# Substitutions in a minibinder against a Bacteroidota HTH luxR-type protein

The target is an HTH luxR-type domain-containing protein from a Bacteroidota bacterium.

Target sequence: MANNKIHHTNKKSSPISELSDQSKRTEAVSMALNIIQKNESLKALSMKIDKFRANPKFAVCYSELFELQNMIRETLQLDKDRDTFQLYVRENNNLFYSALYNKYPNLTPSEIRLSSLIRLDLSSKEIASILNISSKSVEMNRYRLRKKMQLSGKVNLSDFIRNI

Starting binder: MSLTKEERFIRAGKYLEERIDALEEISRIEEAGGKSEADIARIEELYARADELDEKLGPAIKELSAAGIDELLRRYREWVASQ

Folding the sequences together gives this model.
């Protein structure tokens, strides 16, 4: 190739590899959105039950309403779809995980998992829904991750992680 | 002078809440563009404040899991609302 700079193609991967990586990313994002939709629907249902439990006219049913909320809480906690999603992401991003381990060997498994979710361009709110924790806790964990990576205040964490 | 268990809880909750407030403000600035010299200076100031609060929390709280952070913040907010 006499003029590689004039015919600048994607230097990081072949066209076939790029299509495979894009397909894996699309599938991972699709799985994440399905989990989020399900979790947000369950949380909305639990909030509706809270409204009934706050109304004295339904006092005879408070015990049953509480039990329904416990079932919702257990469903959110034992999320098989989240486990399948996390395994899929881990198994389809080996180069990323290798680079992350080599560059930042002190990251915990939780921080590595958070890094992979940030790499998918999921918001703190979306990550919180997937992990069934508050968005505030996600922001705090992003801060901890940022400090372990020694990023200056000028560097956006999501941009940095996408270019690992 | 040692702090009671309650006093340590209240202090930790206050510092955690102030730290998260700073981090949420950074997110708001970045979502609104966040590229001016004033924005960059404000973000750096907020990170410096977050770092200061982080040092005040001590090692046990700094290593809390996501679930642990959620629980501590929830209990702290309930305590504040009861005052």
């Amino acid at each position: 190739m006499a003029n590689n700079k004039i015919h600048h193609t994607n230097k990081k991967s072949s066209p076939i590899s790029e299509l495979s990586d894009q397909s894996k990313r699309t599938e991972a994002v699709s799985m994440a959105l399905n989990i989020i939709q399900k979790n947000e629907s369950l949380k909305a249902l639990s909030m509706k039950i809270d409204k009934f439990r706050a109304n004295p006219k339904f006092a005879v049913c408070y015990s049953e309403l509480f039990e329904l909320q416990n079932m919702i809480r257990e469903t959110l906690q034992l999320d098989k779809d989240r486990d399948t999603f996390q395994l899929y992401v881990r198994e389809n991003n080996n180069l990323f995980y290798s680079a992350l381990y080599n560059k930042y060997p002190n990251l915990t498994p939780s921080e590595i998992r958070l890094s992979s979710l940030i790499r998918l361009d999921l918001s703190s709110k979306e990550i919180a829904s997937i992990l069934n924790i508050s968005s505030k806790s996600v922001e705090m964990n992003r801060y901890r991750l940022r400090k372990k990576m020694q990023l200056s205040g000028k560097v956006n964490l999501s941009d940095f992680i996408r270019n690992i | 002078m040692s702090l009671t268990k309650e006093e340590r809880f209240i202090r930790a909750g206050k510092y955690l809440e102030e730290r998260i407030d700073a981090l949420e403000e950074i997110s708001r600035i970045e979502e609104a563009g966040g590229k001016s010299e004033a924005d960059i200076a404000r973000i750096e100031e907020l990170y410096a404040r977050a770092d200061e609060l982080d040092e005040k929390l001590g090692p046990a709280i700094k290593e809390l899991s996501a679930a642990g952070i959620d629980e501590l913040l929830r209990r702290y907010r309930e305590w504040v609302a009861s005052q």

All structures and outcomes here came from computer prediction, with nothing measured at the bench.

## I61V

Ile61, in the binder's third helix, hydrogen-bonded through its backbone to target Arg144. With valine there, the model rated the mutant more likely to bind, and it became the parent. The backbone bond survived, as it can with either side chain, so the contacts did not explain the gain.

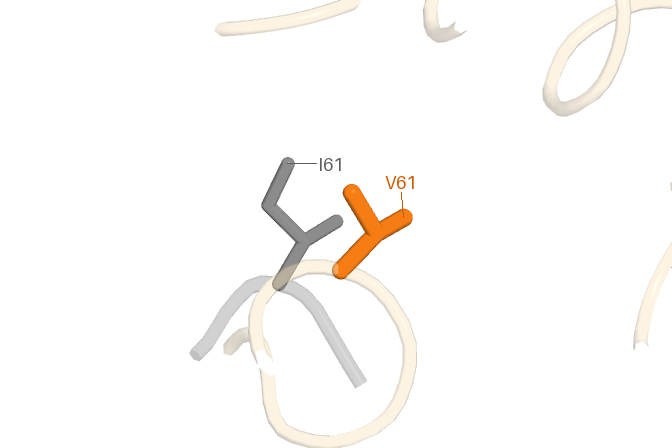
I61V, with no target residue near enough to draw; close-ups show the old side chain gray, the new one orange and target residues blue. In every panel, a dashed line is a polar contact in that particular model; the text follows the consensus of the predictions, so the two can differ.

## D54Y

Asp54, in the binder's second helix, rested against target Tyr143 and formed a salt bridge with Lys147. The tyrosine mutant was far less likely to bind, by the model, and was dropped. No reliable complex emerged. Losing the charge partner for Lys147 could have been responsible, as could crowding Tyr143 with another ring.

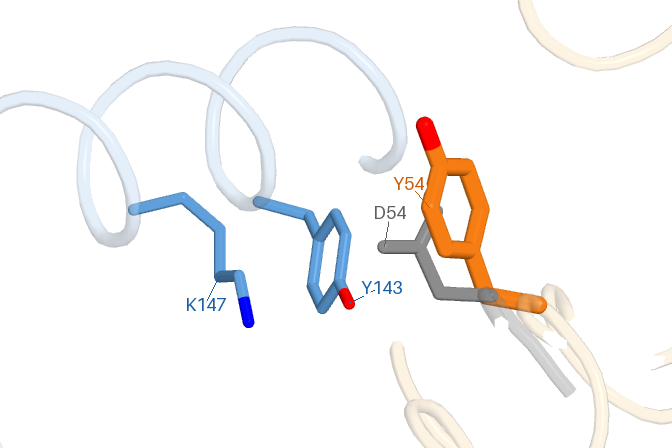
D54Y beside target Tyr143 and Lys147.

## E30T

Glu30, in the binder's first helix, only grazed target Arg142 and Asn156. Threonine made predicted binding much less likely, and the parent stayed. The model could not place this mutant with confidence. The acid may have offered Arg142 an attraction that a short, neutral side chain could not.

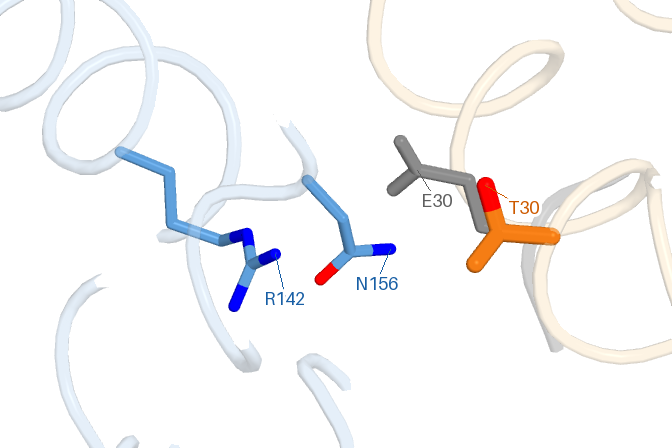
E30T laid onto the parent's pose, with target Arg142 and Asn156.

## Y47H

Tyr47, in the binder's second helix, lay against target Tyr143, Arg146 and Gly153. The model judged the histidine mutant far less likely to bind, so it was discarded. The binder docked differently, with His47 against target Lys136. The smaller, more polar ring probably could not fill the space that tyrosine had occupied.

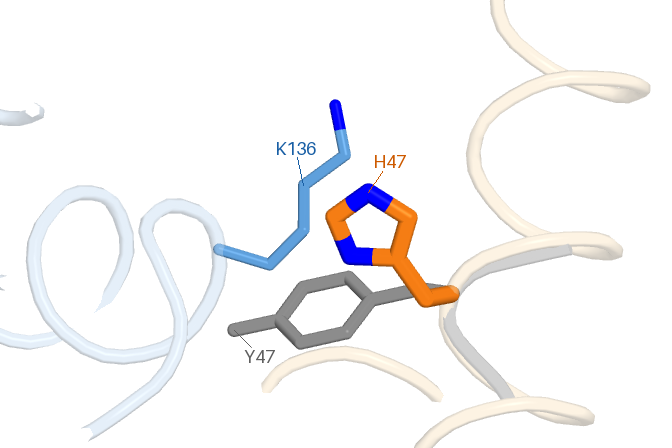
Y47H and target Lys136, with the old binder laid onto the new pose.

## A22L

Ala22, in the binder's first helix, had no consistent contact with the target. Leucine left the predicted likelihood of binding about the same and was not kept. It made no lasting contact either, so the extra hydrophobic bulk apparently had nothing on the target to cover.

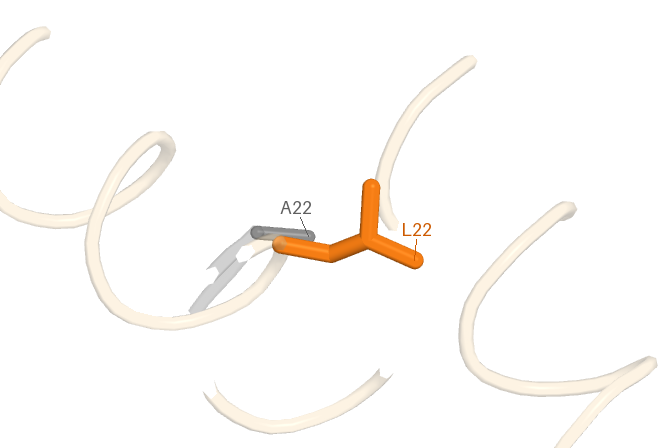
A22L, with no target residue near enough to draw.

## L23A

The binder's Leu23 nestled against target Glu139, Met140 and Tyr143. Cutting it back to alanine gave a mutant far less likely to bind, by the model, and leucine stayed. The prediction settled on no dependable arrangement. A methyl group presumably left a hollow where leucine had buried nonpolar surface along the target helix.

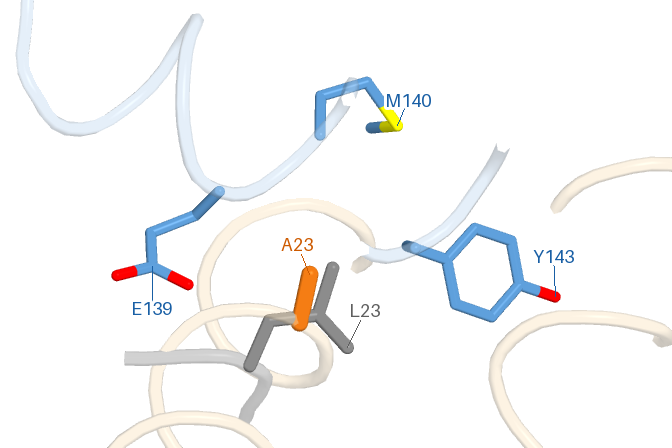
L23A with target Glu139, Met140 and Tyr143.

## I20T

Ile20, a turn earlier on the same binder helix, touched target Lys136 and Met140. The threonine mutant was more likely to bind, by the model, and became the parent, carrying I61V/I20T.

Thr20 kept the Lys136 contact but no longer reached Met140. Elsewhere, binder Ala66 settled against target Ser137, and binder Asp54 came away from target Tyr143. A smaller, polar side chain may have suited the charged lysine better, though the slight repacking could also have contributed.

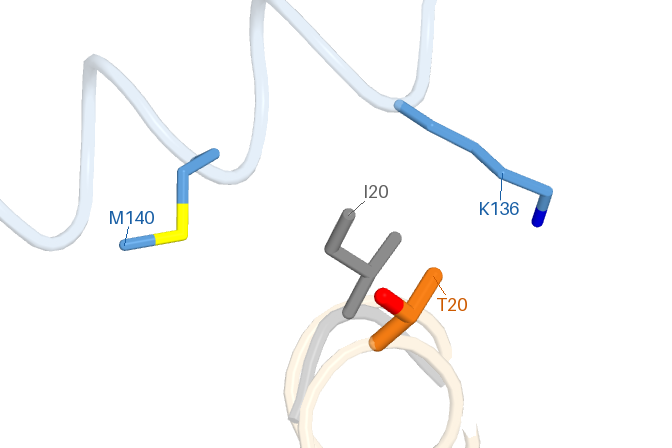
I20T with target Lys136 and Met140.

## D51K

Asp51, in the binder's second helix, hydrogen-bonded to target Tyr143 through both side chain and backbone. With lysine, the modelled chance of binding fell sharply, and the substitution was rejected.

Lys51 merely brushed Tyr143. New packing of binder Ile43 against target Gly153, and of binder Asp54 against Tyr143, did not compensate. Besides losing the hydrogen bonds, the mutant probably suffered from a positive charge near target Lys147, Asp51's salt-bridge partner in the starting design.

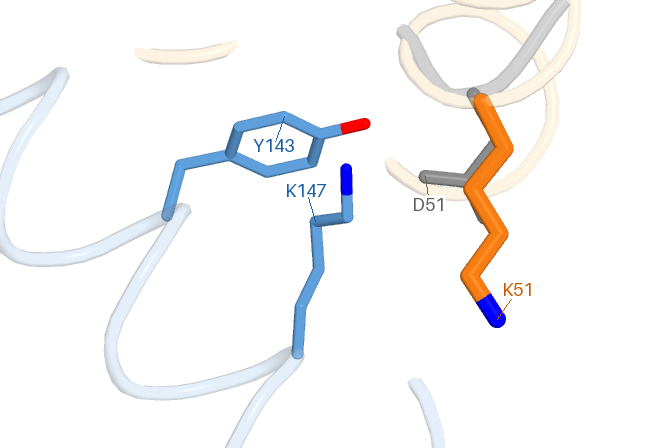
D51K with target Tyr143 and Lys147.

## E30Q

Binder Glu30, still at the fringe of target Arg142 and Asn156, was next changed to glutamine. This mutant was much less likely to bind, according to the model, and was set aside. The binder shifted to another pose, where Gln30 had no stable partner. Glutamine is nearly glutamate's size, so this result and E30T together pointed to the negative charge as the important feature.

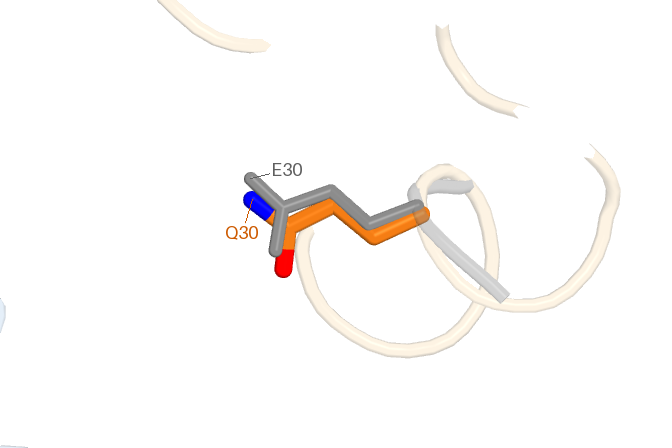
E30Q, with the old binder laid onto the new pose and no target residue near enough to draw.

## A66V

Ala66, in the binder's fourth helix, sat against target Ser137. By the model, valine left the binder about as likely to bind, and the parent was retained. Val66 kept that contact, while binder Asp70 lost its hydrogen bond to target Ser134. The site seemed to tolerate a little more bulk without rewarding it.

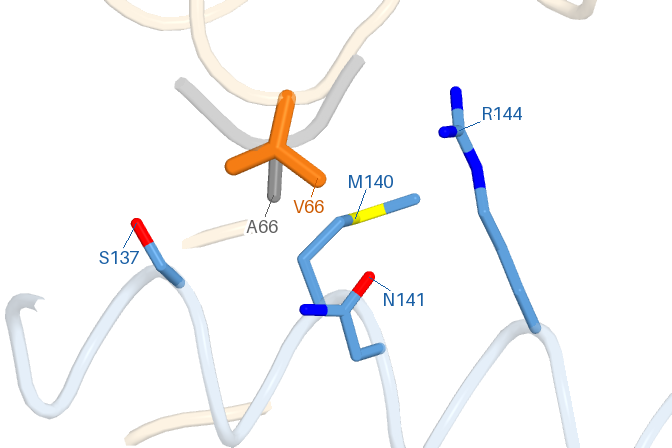
A66V with target Ser137, Met140, Asn141 and Arg144.

## E24D

Glu24, in the binder's first helix, formed a salt bridge with target Lys136. Aspartate made no real difference to the predicted likelihood of binding and was not carried forward. The shorter acid kept the bridge, though it also lay near the like-charged target Glu139. Either length apparently served, provided the charge remained.

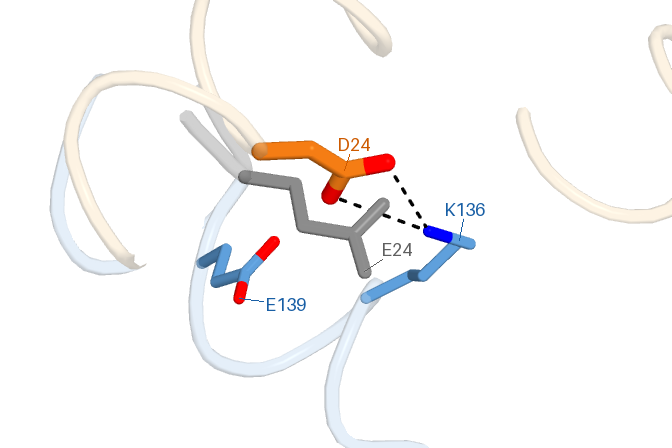
E24D with target Lys136 and Glu139.

## E24L

The same binder glutamate, paired with target Lys136, was then replaced by leucine. The model found this mutant less likely to bind, so Glu24 stayed.

Leu24 leaned against target Lys136 and Glu139 but could form no salt bridge. Binder Asp54 regained contact with target Tyr143, and binder Ala66 traded its packing against target Ser137 for Ile133. Taken with E24D, this suggested that charge pairing was worth more here than nonpolar contact.

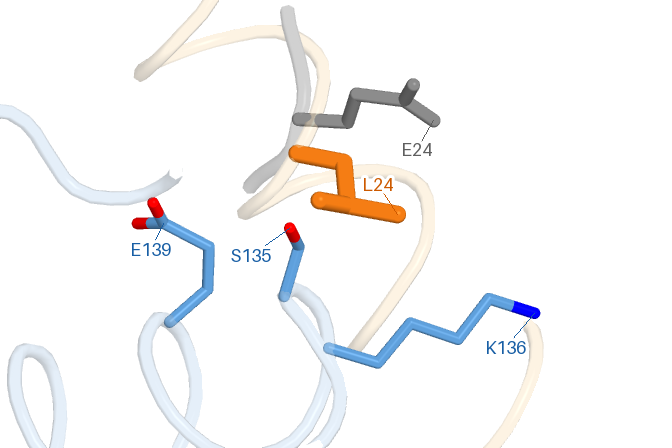
E24L with target Ser135, Lys136 and Glu139.

## S27H

Ser27, further along the binder's first helix, lightly touched target Ser124 and Glu139. Histidine lowered the predicted chance of binding and was dropped. Its ring pressed against Glu139, but the added contact evidently did not help. A small hydroxyl, which had hydrogen-bonded to Glu139 in the starting design, may have fitted this polar spot better.

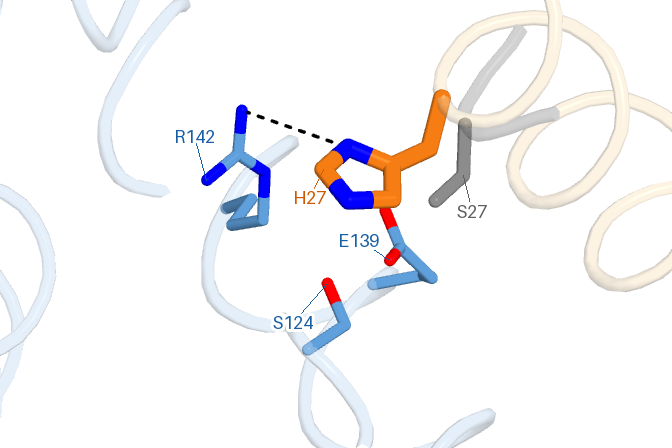
S27H with target Ser124, Glu139 and Arg142.

## E44R

Glu44, in the binder's second helix, lay along the target loop at Gly153 and Lys154. The arginine mutant came out less likely to bind in the model, leaving the parent unchanged. Arg44 still touched Lys154 but lost Gly153. Placing a positive charge beside the lysine was a plausible cause, even though Glu44 had shown no salt bridge.

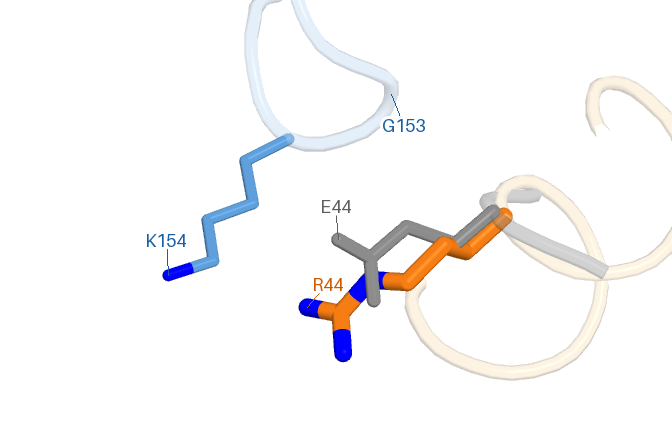
E44R with target Gly153 and Lys154.

## E31L

Glu31, in the binder's first helix, made only glancing contact with target Ser123. With leucine, binding was predicted to be less likely, and glutamate was kept. Leu31 found no regular partner on the target. This serine-lined edge may have preferred a hydrogen-bonding side chain, although such faint contact left the reason uncertain.

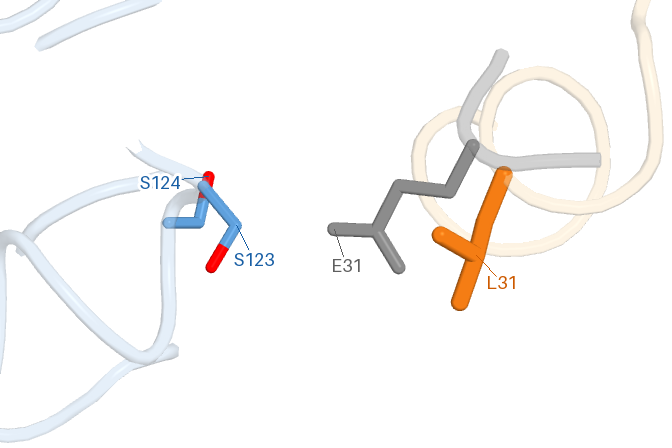
E31L with target Ser123 and Ser124.

## R19K

Arg19, in the binder's first helix, rested on target Met140. The model rated the lysine mutant more likely to bind, and the substitution was kept.

Lys19 touched both Met140 and Tyr143. Binder Leu16 and Thr20 also closed onto Met140, and Thr20 gained a hydrogen bond to target Lys136. Binder Asp51 lost its backbone bond to target Tyr143, and binder Ala66 its packing against target Ser137. With the charge unchanged, the slimmer side chain probably let the first helix sit more snugly.

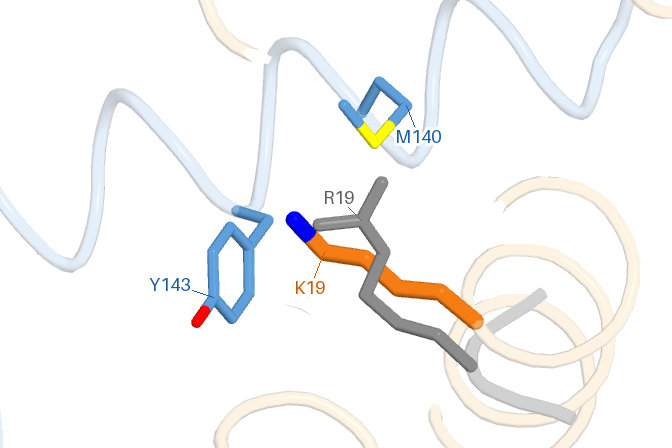
R19K with target Met140 and Tyr143.

## The final design and what the target wants

The best design carried R19K/I20T/I61V. By the model, it was far more likely to bind than the starting binder, and its interface was predicted with confidence.

Final binder: MSLTKEERFIRAGKYLEEKTDALEEISRIEEAGGKSEADIARIEELYARADELDEKLGPAVKELSAAGIDELLRRYREWVASQ

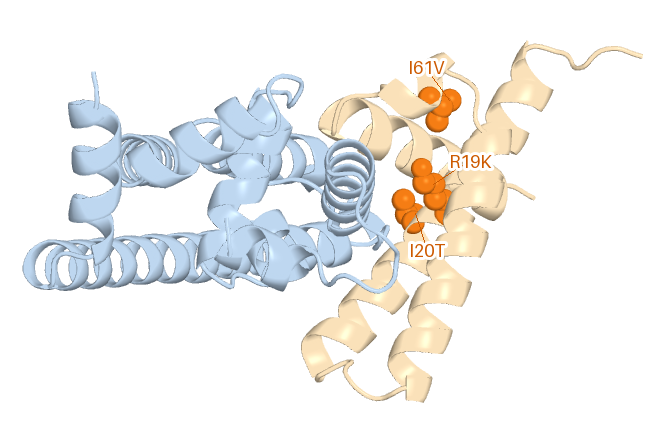
The whole final complex, with the target pale blue, the binder pale orange and side chains that differ from the start as orange spheres.

The predictions favored a nonpolar core over target Met140 and Tyr143, with binder Leu23 at its center and Leu16 and the hydrocarbon stem of Lys19 alongside. Binder Tyr47 covered target Arg146 and Gly153 and hydrogen-bonded to Arg146. Shrinking Leu23 or Tyr47 was very costly, whereas smaller residues were preferred at binder positions 19, 20 and 61: lysine, threonine and valine.

Around that core, the model favored acids facing the target's basic residues. In the final complex, binder Glu24 paired with Lys136, Glu30 with Arg142 and Asp51 with Lys147, while Asp54 lay against Tyr143 and Glu44 against Lys154. Small, polar Ser27 and Thr20 on the binder hydrogen-bonded to target Glu139 and Lys136, and binder Glu31 to the backbone of target Ser124. Binder Asp70, bonded to target Ser134 and Ser137, was never varied, so its importance remained untested.

The predictions argued against neutralizing or reversing the acids that were tried, even those such as Glu30 and Glu31 that had seemed hardly engaged. They also disfavored a ring at binder position 27, and offered no reward for extra hydrophobic bulk at 22 or 66.